Edits to a minibinder against a response regulatory domain

The target is a response regulatory domain-containing protein from Pseudomonadota.

Target sequence: MTDRKLREIGDDPSLLIVDDDEAFLRRLARAMEKRGFAPTAVSSVAEGKEVVRTAPPPYAVIDLRLEDGNGLDVVNALREARPDARVIVLTGYGAIATAVAAVTSFASAGLET

Starting binder sequence: QLLLVVYQFKFPLKDKETGEKSPNSKTIWVAFVSEEDGEKAVEEMEKNITATTVSEFKIPLSELFKVLDVKNLQ

Structure prediction before any mutation:
């Protein structure tokens, strides 16, 4: 019965993980697979955008700071392709200003009219 | 084990034509690896932005799926 929530993740269990920490990626992907997700793990903004372009998933966990840019670009691309996508943004240690700026930017994106 | 502090932030949408607040809102889930950084970020967002903190969880990384499963129902 605890798996009712996991079986209710929808018809599409696809999960995008974008993070350039390989050990973290592997740990998170394994944990999500155990819970019924089908993760695709990539390590860059460019790769994340390509996944979104090709097959936008309903779920994502995206790190803000990536070597080739800001993970928010992947979040925005995903929300544009799939407005109801459930996305969690990760922020690393000491990234308060970045996290505030990212959330503010996200809040402004896609405002009505 | 890495413990995350996860927040859900809610932002009211505005009608660009009138400037009036829409009854609709936008949300985002943000996870911090430091409780101190998370608390400071929340203070900044609530004080300097019209965001409200709707949810707060302290969870291990291995349980992050619980945030992905949580229904955002009112």
């Amino acid at each position: 019965m605890t798996d009712r929530k996991l079986r209710e993740i929808g018809d599409d269990p696809s999960l995008l993980i974008v993070d350039d920490d390989e050990a973290f990626l592997r740990r998170l992907a394994r944990a999500m697979e155990k819970r019924g997700f089908a993760p695709t793990a990539v390590s860059s903004v460019a790769e994340g955008k390509e996944v979104v372009r090709t097959a936008p998933p309903p779920y994502a966990v995206i790190d803000l700071r990536l070597e080739d840019g800001n993970g928010l670009d992947v979040v925005n691309a995903l929300r544009e392709a799939r407005p109801d996508a459930r996305v969690i943004v990760l922020t690393g240690y000491g990234a308060i200003a970045t996290a505030v700026a990212a959330v503010t930017s996200f809040a402004s994106a896609g405002l009505e009219t | 084990q890495l413990l995350l502090v996860v927040y859900q932030f809610k932002f009211p949408l505005k009608d660009k034509e009138t400037g009036e607040k829409s009854p609709n809102s936008k949300t985002i889930w943000v996870a911090f690896v430091s409780e101190e950084d998370g608390e400071k970020a929340v203070e900044e967002m609530e004080k300097n932005i019209t965001a409200t903190t709707v949810s707060e969880f302290k969870i291990p990384l291995s349980e992050l799926f619980k945030v992905l499963d949580v229904k955002n129902l009112q």

All structures, and all judgments of whether an edit strengthens, weakens or maintains binding, are computed rather than measured.

1. The binder edits Ala31Tyr/Asp69Glu cause a large decrease in predicted affinity, so the starting design remains the template. The mutant cannot be placed reliably on the target. In the template, Ala31 lies in the second strand and forms backbone hydrogen bonds with target Val89 and Thr91, while Asp69, in the second helix, touches target Lys5. A bulky ring may obstruct the strand pairing, although the two edits are not separated.

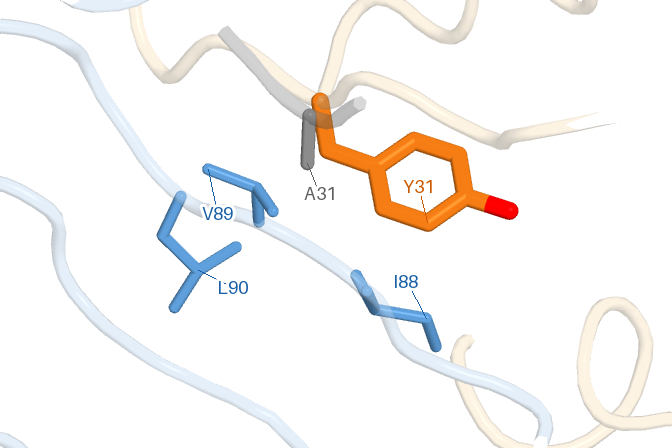
Ala31Tyr near target Ile88, Val89 and Leu90, with the old side chain gray, the new one orange and target residues blue. Here and below, any dashes link polar atoms that lie close in one sampled model; the description keeps to bonds found in a majority of the models.

2. Phe32Gly/Asp69Asn ranks far worse, and the template is kept. No dependable complex is predicted. Binder Phe32 normally rests against target Thr91 and Ala99. Glycine removes that ring and makes the strand more flexible, a plausible cost, though the amide replacing the charge at position 69 could also contribute.

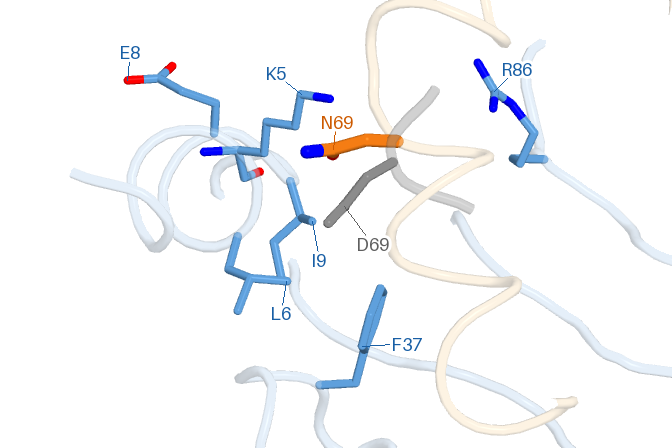
Asp69Asn, laid onto the template's pose, near target Lys5, Leu6, Ile9 and Phe37.

3. Lys14Arg/Asp69Leu is expected to enhance affinity and becomes the template. Binder position 14 only grazes target Leu111 with either residue. Leu69, however, trades the aspartate's contact with target Lys5 for packing against Leu6, Arg7, Ile9, Phe37 and Tyr59, and pairs its backbone with Arg7. Nearby, binder Lys71 gains backbone bonding to target Lys5. Fitting leucine into this largely hydrophobic patch is the likelier source of the gain.

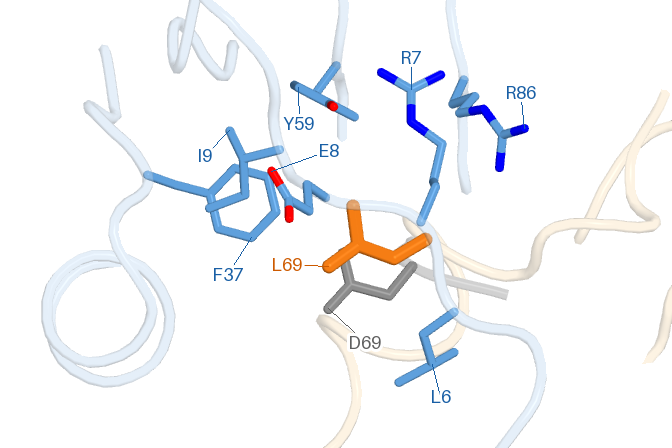
Asp69Leu among target Leu6, Arg7, Ile9, Phe37 and Tyr59.

4. With Asp37Glu/Leu64Tyr/Leu68Glu, predicted affinity decreases sharply, and the edits are dropped. The binding mode becomes uncertain. In the template, Asp37 of the first helix hydrogen-bonds to the backbone of target Gly94. In the second helix, Leu64 contacts target Met32 and Ile88, and Leu68 contacts target Phe37, Tyr59, Arg86 and Ile88. A larger ring and a carboxylate probably suit this mostly nonpolar surface poorly, and the longer Glu37 may misplace the hydrogen bond.

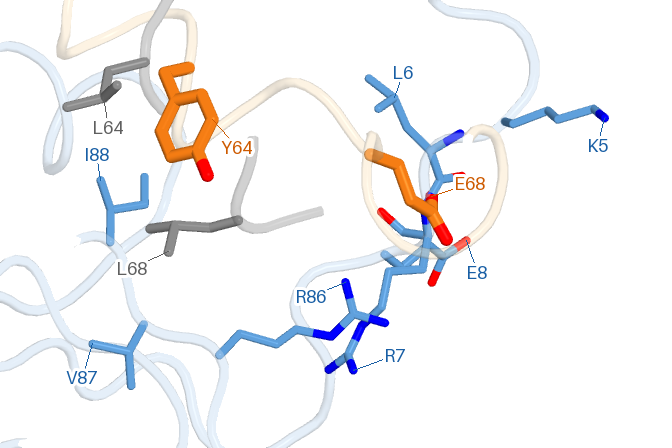
Leu68Glu and Leu64Tyr, laid onto the template's pose, near target Arg86, Val87 and Ile88.

5. Leu2Phe/Arg14Asn/Phe65Lys/Lys71Phe is far inferior by the score and is discarded. Its position on the target is unresolved. Template residues Leu2 and Arg14 make little or no contact, whereas Phe65 lies against target Met32, Arg35 and Phe37, and Lys71 pairs with target Lys5. Replacing the ring at position 65 with a positive charge beside target Arg35 is one possible cause among the edits.

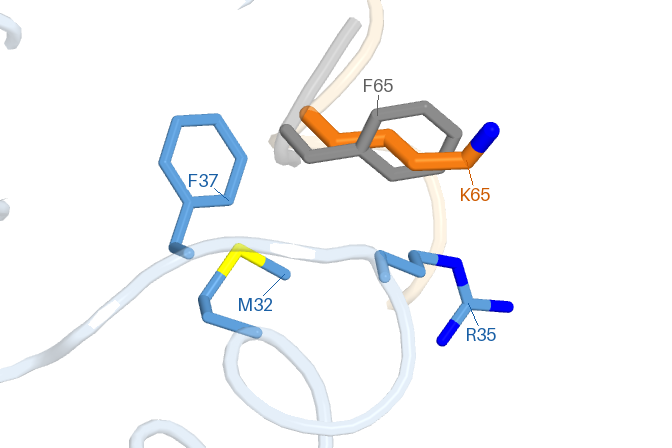
Phe65Lys beside target Met32, Arg35 and Phe37.

6. Val67Leu/Leu69Lys is expected to reduce affinity, leaving the template unchanged. Binder position 67 touches target Ile88 both before and after. Lys69 retains only target Phe37 from the leucine's patch and loses the backbone pairing with target Arg7, which suggests that a charged tip is a poor substitute here. Farther away, binder Lys26 and Ile28 lose their hold on target Phe106.

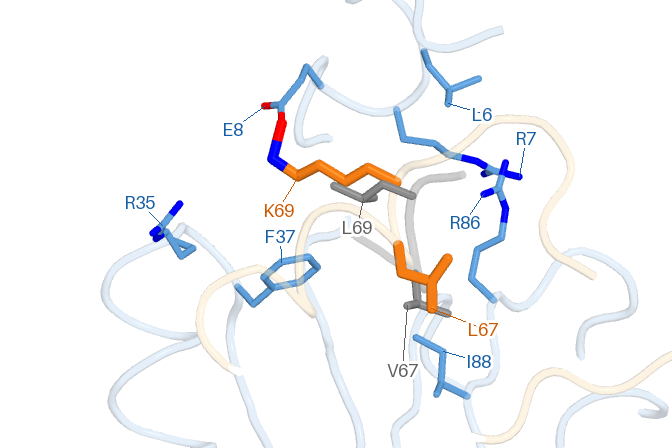
Leu69Lys and Val67Leu near target Leu6, Arg7, Phe37 and Ile88.

7. Val5Tyr/Ile28Leu/Ser55Gly ranks better and is adopted. Binder Tyr5 makes no lasting target contact, and Gly55 merely brushes target Arg4. Leu28, in the second strand, meets target Val89 and Phe106 just as isoleucine did. Its different branching may fit them more comfortably, but the contacts do not explain the improvement.

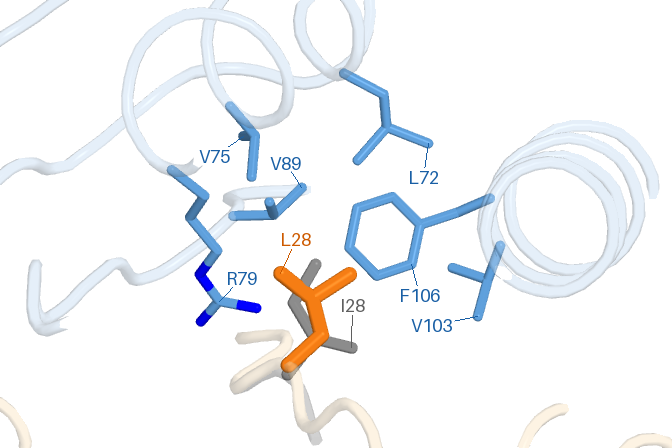
Ile28Leu among target Leu72, Val89, Val103 and Phe106.

8. Arg14Lys/Leu28Ile/Leu69Asp, which restores three starting residues, greatly decreases predicted affinity and is not kept. Contacts at binder positions 14 and 28 change little, but Asp69 loses the entire patch that leucine occupied. The backbone bonds from binder Leu68 to target Arg86 and from binder Lys71 to target Lys5 also disappear. Together with mutants 3 and 6, this suggests that a hydrophobic residue at position 69 anchors the surrounding segment.

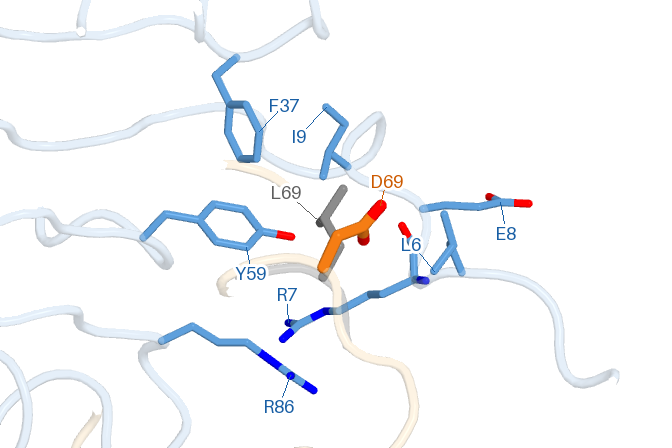
Leu69Asp near target Leu6, Arg7, Ile9, Phe37 and Tyr59.

9. Leu3Ile/Ser22Thr/Asn24Lys/Lys26Gln is superior by the score and replaces the template. Binder positions 3 and 24 have no persistent contact before or after. Thr22, with its added methyl group, reaches target Leu111, while Gln26 exchanges the lysine's packing on target Phe106 for glancing contact with Arg79 and Phe106. Binder Arg14 gains backbone bonding to target Ala107, and binder Asn48 and Ile49 meet target Val100 and Thr104. Closer engagement of the target's C-terminal region may account for the gain, though no single edit can be credited.

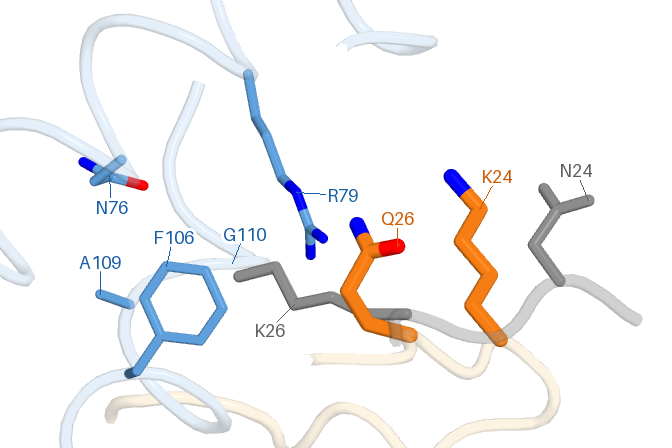
Lys26Gln and Asn24Lys near target Asn76, Arg79 and Phe106.

10. Phe9Leu/Glu17Lys leaves predicted affinity essentially unchanged, and the template stands. Neither binder position, one in the first strand and one in the following loop, contacts the target consistently in either form. This probably explains why a smaller side chain and a charge reversal are tolerated. The contact between binder Asn48 and target Val100 is lost at little apparent cost.

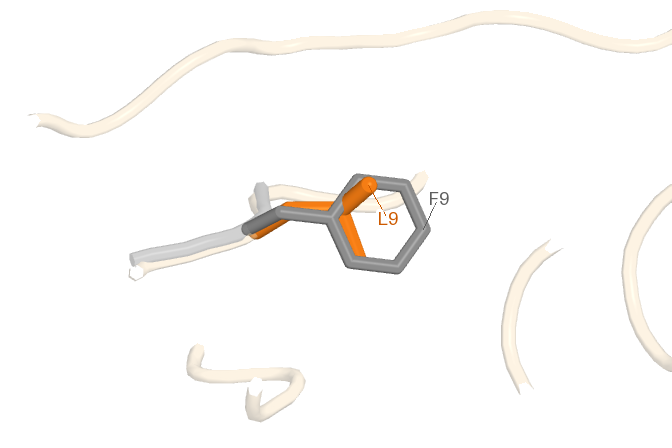
Phe9Leu, with no target residue close enough to be drawn.

11. Ala31Tyr/Phe32Tyr/Asp37Phe/Leu61Tyr ranks much worse and is set aside. No trustworthy arrangement of the complex emerges. Every edit enlarges an interface residue: Ala31 pairs with the target strand and touches Leu90, Phe32 rests on target Thr91, Asp37 bonds to target Gly94, and Leu61 contacts target Phe24, Arg27 and Leu28. Crowding is a reasonable inference, and phenylalanine cannot supply the aspartate's hydrogen bond. Ala31Tyr is shared with mutant 1, again without being isolated.

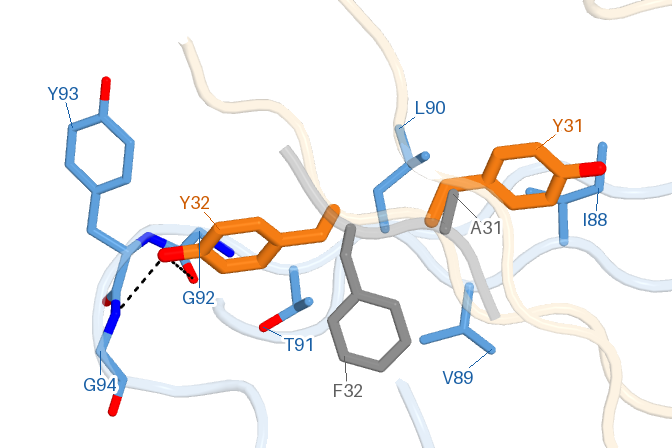
Phe32Tyr and Ala31Tyr along the target segment from Ile88 to Gly94.

12. Phe11Met/Ser34Thr/Leu61Phe decreases predicted affinity and is not carried forward. Binder Met11 keeps target Phe106 and Ala107 but loses Val103, and Thr34 has a weaker contact with target Tyr93 than serine had. Phe61 meets the same target residues as leucine, so its ring brings no new partners. Binder Arg14 also loses its backbone bonding to target Ala107. Several modest losses may add up here.

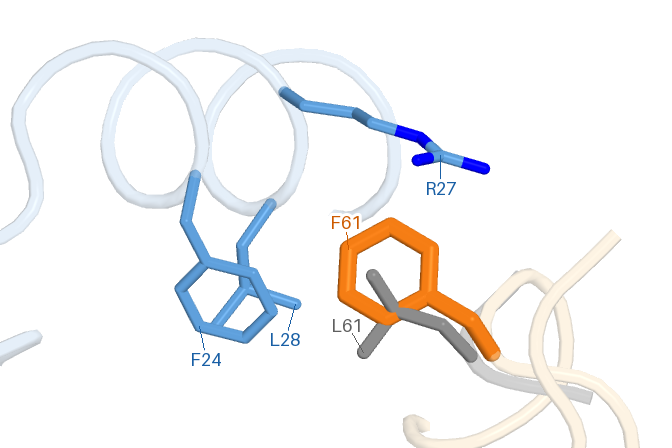
Leu61Phe against target Phe24, Arg27 and Leu28.

13. Thr22Met/Ala31Phe/Leu61Trp is expected to reduce affinity greatly, so the template is retained. The mutant has no well-defined placement. It enlarges binder Thr22 beside target Leu111, Ala31 at the strand pairing, and Leu61 against the target helix bearing Phe24. Each mutant with an aromatic residue at position 31 has now lost its predicted binding mode, consistent with limited room there, although tryptophan at position 61 may also be too large.

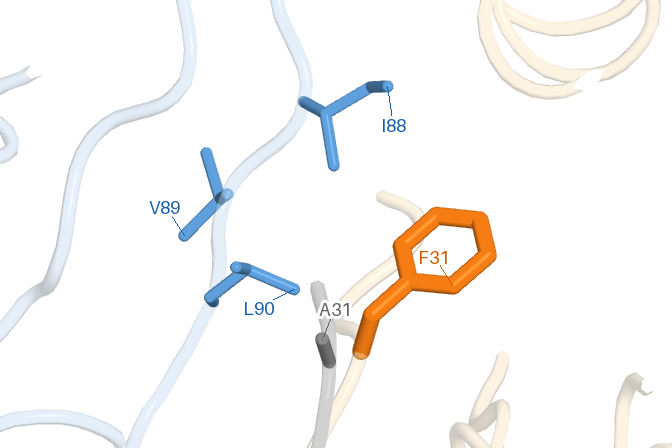
Ala31Phe near target Ile88, Val89 and Leu90.

14. Glu39Lys/Ala51Leu ranks about level with the template and is not adopted. Binder position 39 has no regular target contact with either charge. Leu51 extends from a loop to skim target Val103 and Ala107, which alanine did not reach. The backbone bonding of binder Arg14 shifts from target Ala107 to Gly110, and binder Leu13 gains target Glu112, while other contacts lapse. These exchanges appear to balance.

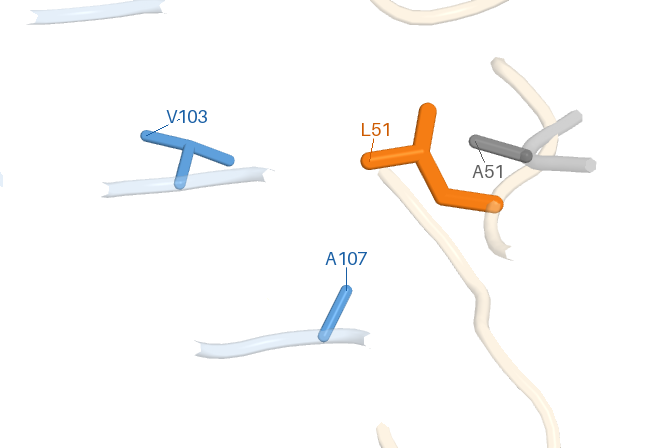
Ala51Leu near target Val103 and Ala107.

15. Leu13Val/Gln26Asn/Leu28Met/Phe65Ser is inferior by the score, and the template stays. The shorter binder Val13 only grazes target Ala107, where leucine packed against Ala107, Gly110 and Leu111. The other edits add contacts: Asn26 hydrogen-bonds to target Arg79, Met28 reaches target Val103 and Phe106 as well as Val89, and Ser65 hydrogen-bonds to target Arg35. The nonpolar surface given up at positions 13 and 65 may outweigh these additions, since exposed hydrogen bonds must compete with water.

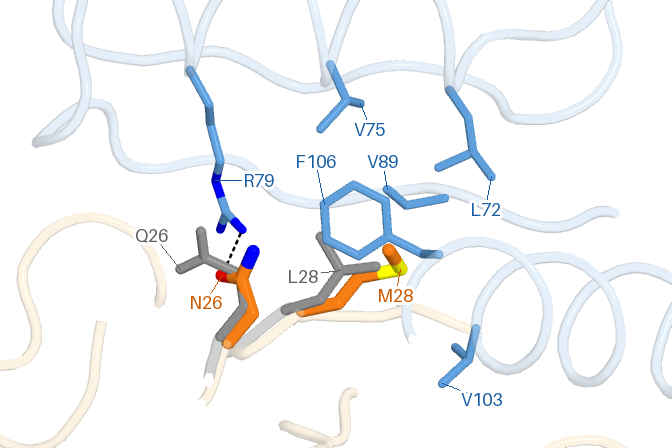
Leu28Met and Gln26Asn near target Arg79, Val89, Val103 and Phe106.

16. With Trp29Leu/Ala51Leu, predicted affinity increases, and the mutant becomes the template. Binder Leu29 preserves the tryptophan's packing on target Ile88 and its backbone pairing with Val89, while Leu51 lightly touches target Thr104 and Ala107. The backbone of binder Arg14 now bonds to target Gly110 and Glu112 instead of Ala107. Because Ala51Leu brought no gain alongside Glu39Lys, Trp29Leu is the likelier contributor, perhaps because a smaller side chain lets the paired strands settle more easily.

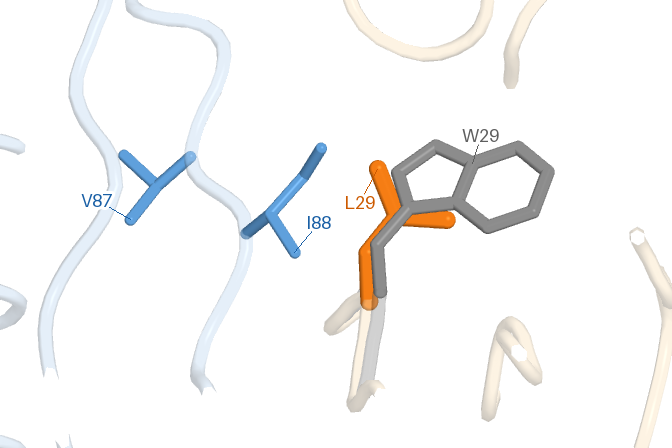
Trp29Leu beside target Val87 and Ile88.

17. Leu2Asn/Asp15Asn makes no appreciable difference to predicted affinity, and the template is kept. Binder Asn2 gives up a marginal contact with target Arg27, and Asn15 acquires an equally marginal one with target Leu111. Both lie in loops at the edge of the interface, where side-chain identity seems to matter little.

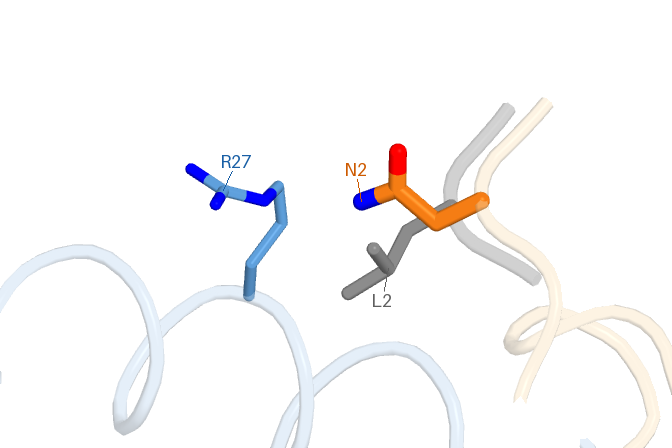
Leu2Asn near target Arg27.

18. Lys16Arg/Leu28Phe ranks far worse than the template and is rejected. The complex can no longer be modelled with confidence. Binder Lys16 only skims target Leu111 and Glu112, and arginine preserves its charge. Leu28, by contrast, sits among target Leu72, Val89, Val103 and Phe106. Isoleucine, leucine and methionine have all been accommodated there, so the rigid, wider ring is the more probable cause.

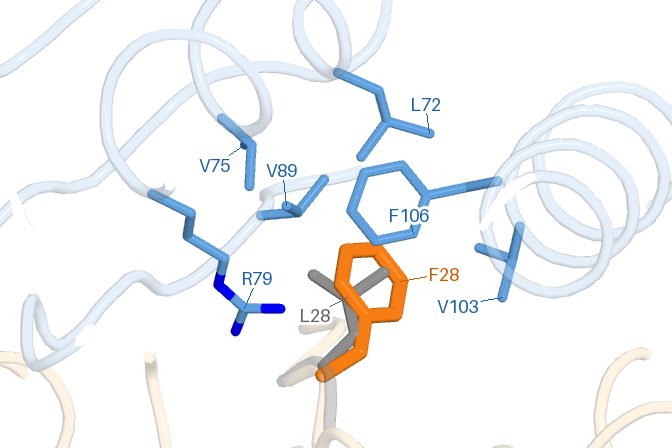
Leu28Phe, laid onto the template's pose, among target Leu72, Val89, Val103 and Phe106.

The best design is mutant 16, which ranks far better than the start and has a confidently predicted interface. It carries Leu3Ile/Val5Tyr/Lys14Arg/Ser22Thr/Asn24Lys/Lys26Gln/Ile28Leu/Trp29Leu/Ala51Leu/Ser55Gly/Asp69Leu.

Final binder sequence: QLILYVYQFKFPLRDKETGEKTPKSQTLLVAFVSEEDGEKAVEEMEKNITLTTVGEFKIPLSELFKVLLVKNLQ

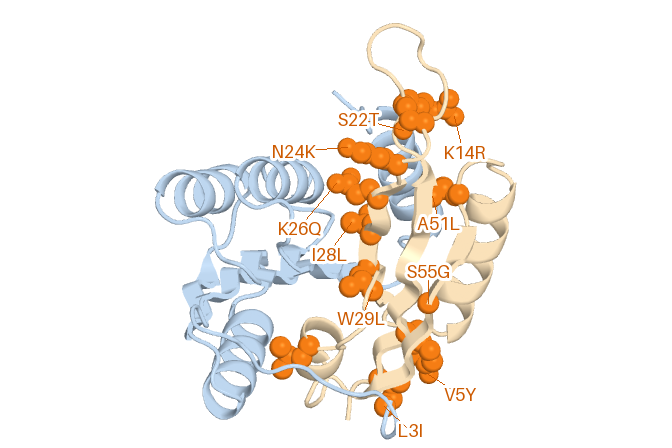
The final complex, with the target pale blue, the binder pale orange and side chains that differ from the start as orange spheres.

The predictions favor a binder that pairs a strand with target Val89 and Thr91 and flanks it with hydrophobic side chains of fitting size. On that strand, they favor leucine at position 28 for the pocket around target Val89 and Phe106, leucine at 29 against target Ile88, alanine at 31 and phenylalanine at 32. Binder Asp37 supplies a hydrogen bond to target Gly94, and Leu61 covers target Phe24.

In the binder's second helix, the best-supported preference is leucine at position 69, against target Leu6, Ile9, Phe37 and Tyr59. Binder Leu64, Phe65 and Leu68 extend this nonpolar face over target Met32, Phe37 and Ile88. Elsewhere, binder Phe11, Leu13 and the backbone of Arg14 hold the target's C-terminal segment.

The predictions disfavor aromatic residues at binder positions 28, 31 and 61, glycine at 32, and charged or small polar residues at 65, 68 and 69. Because every mutant combines edits, these preferences remain inferences, strongest where they recur, as at positions 31 and 69.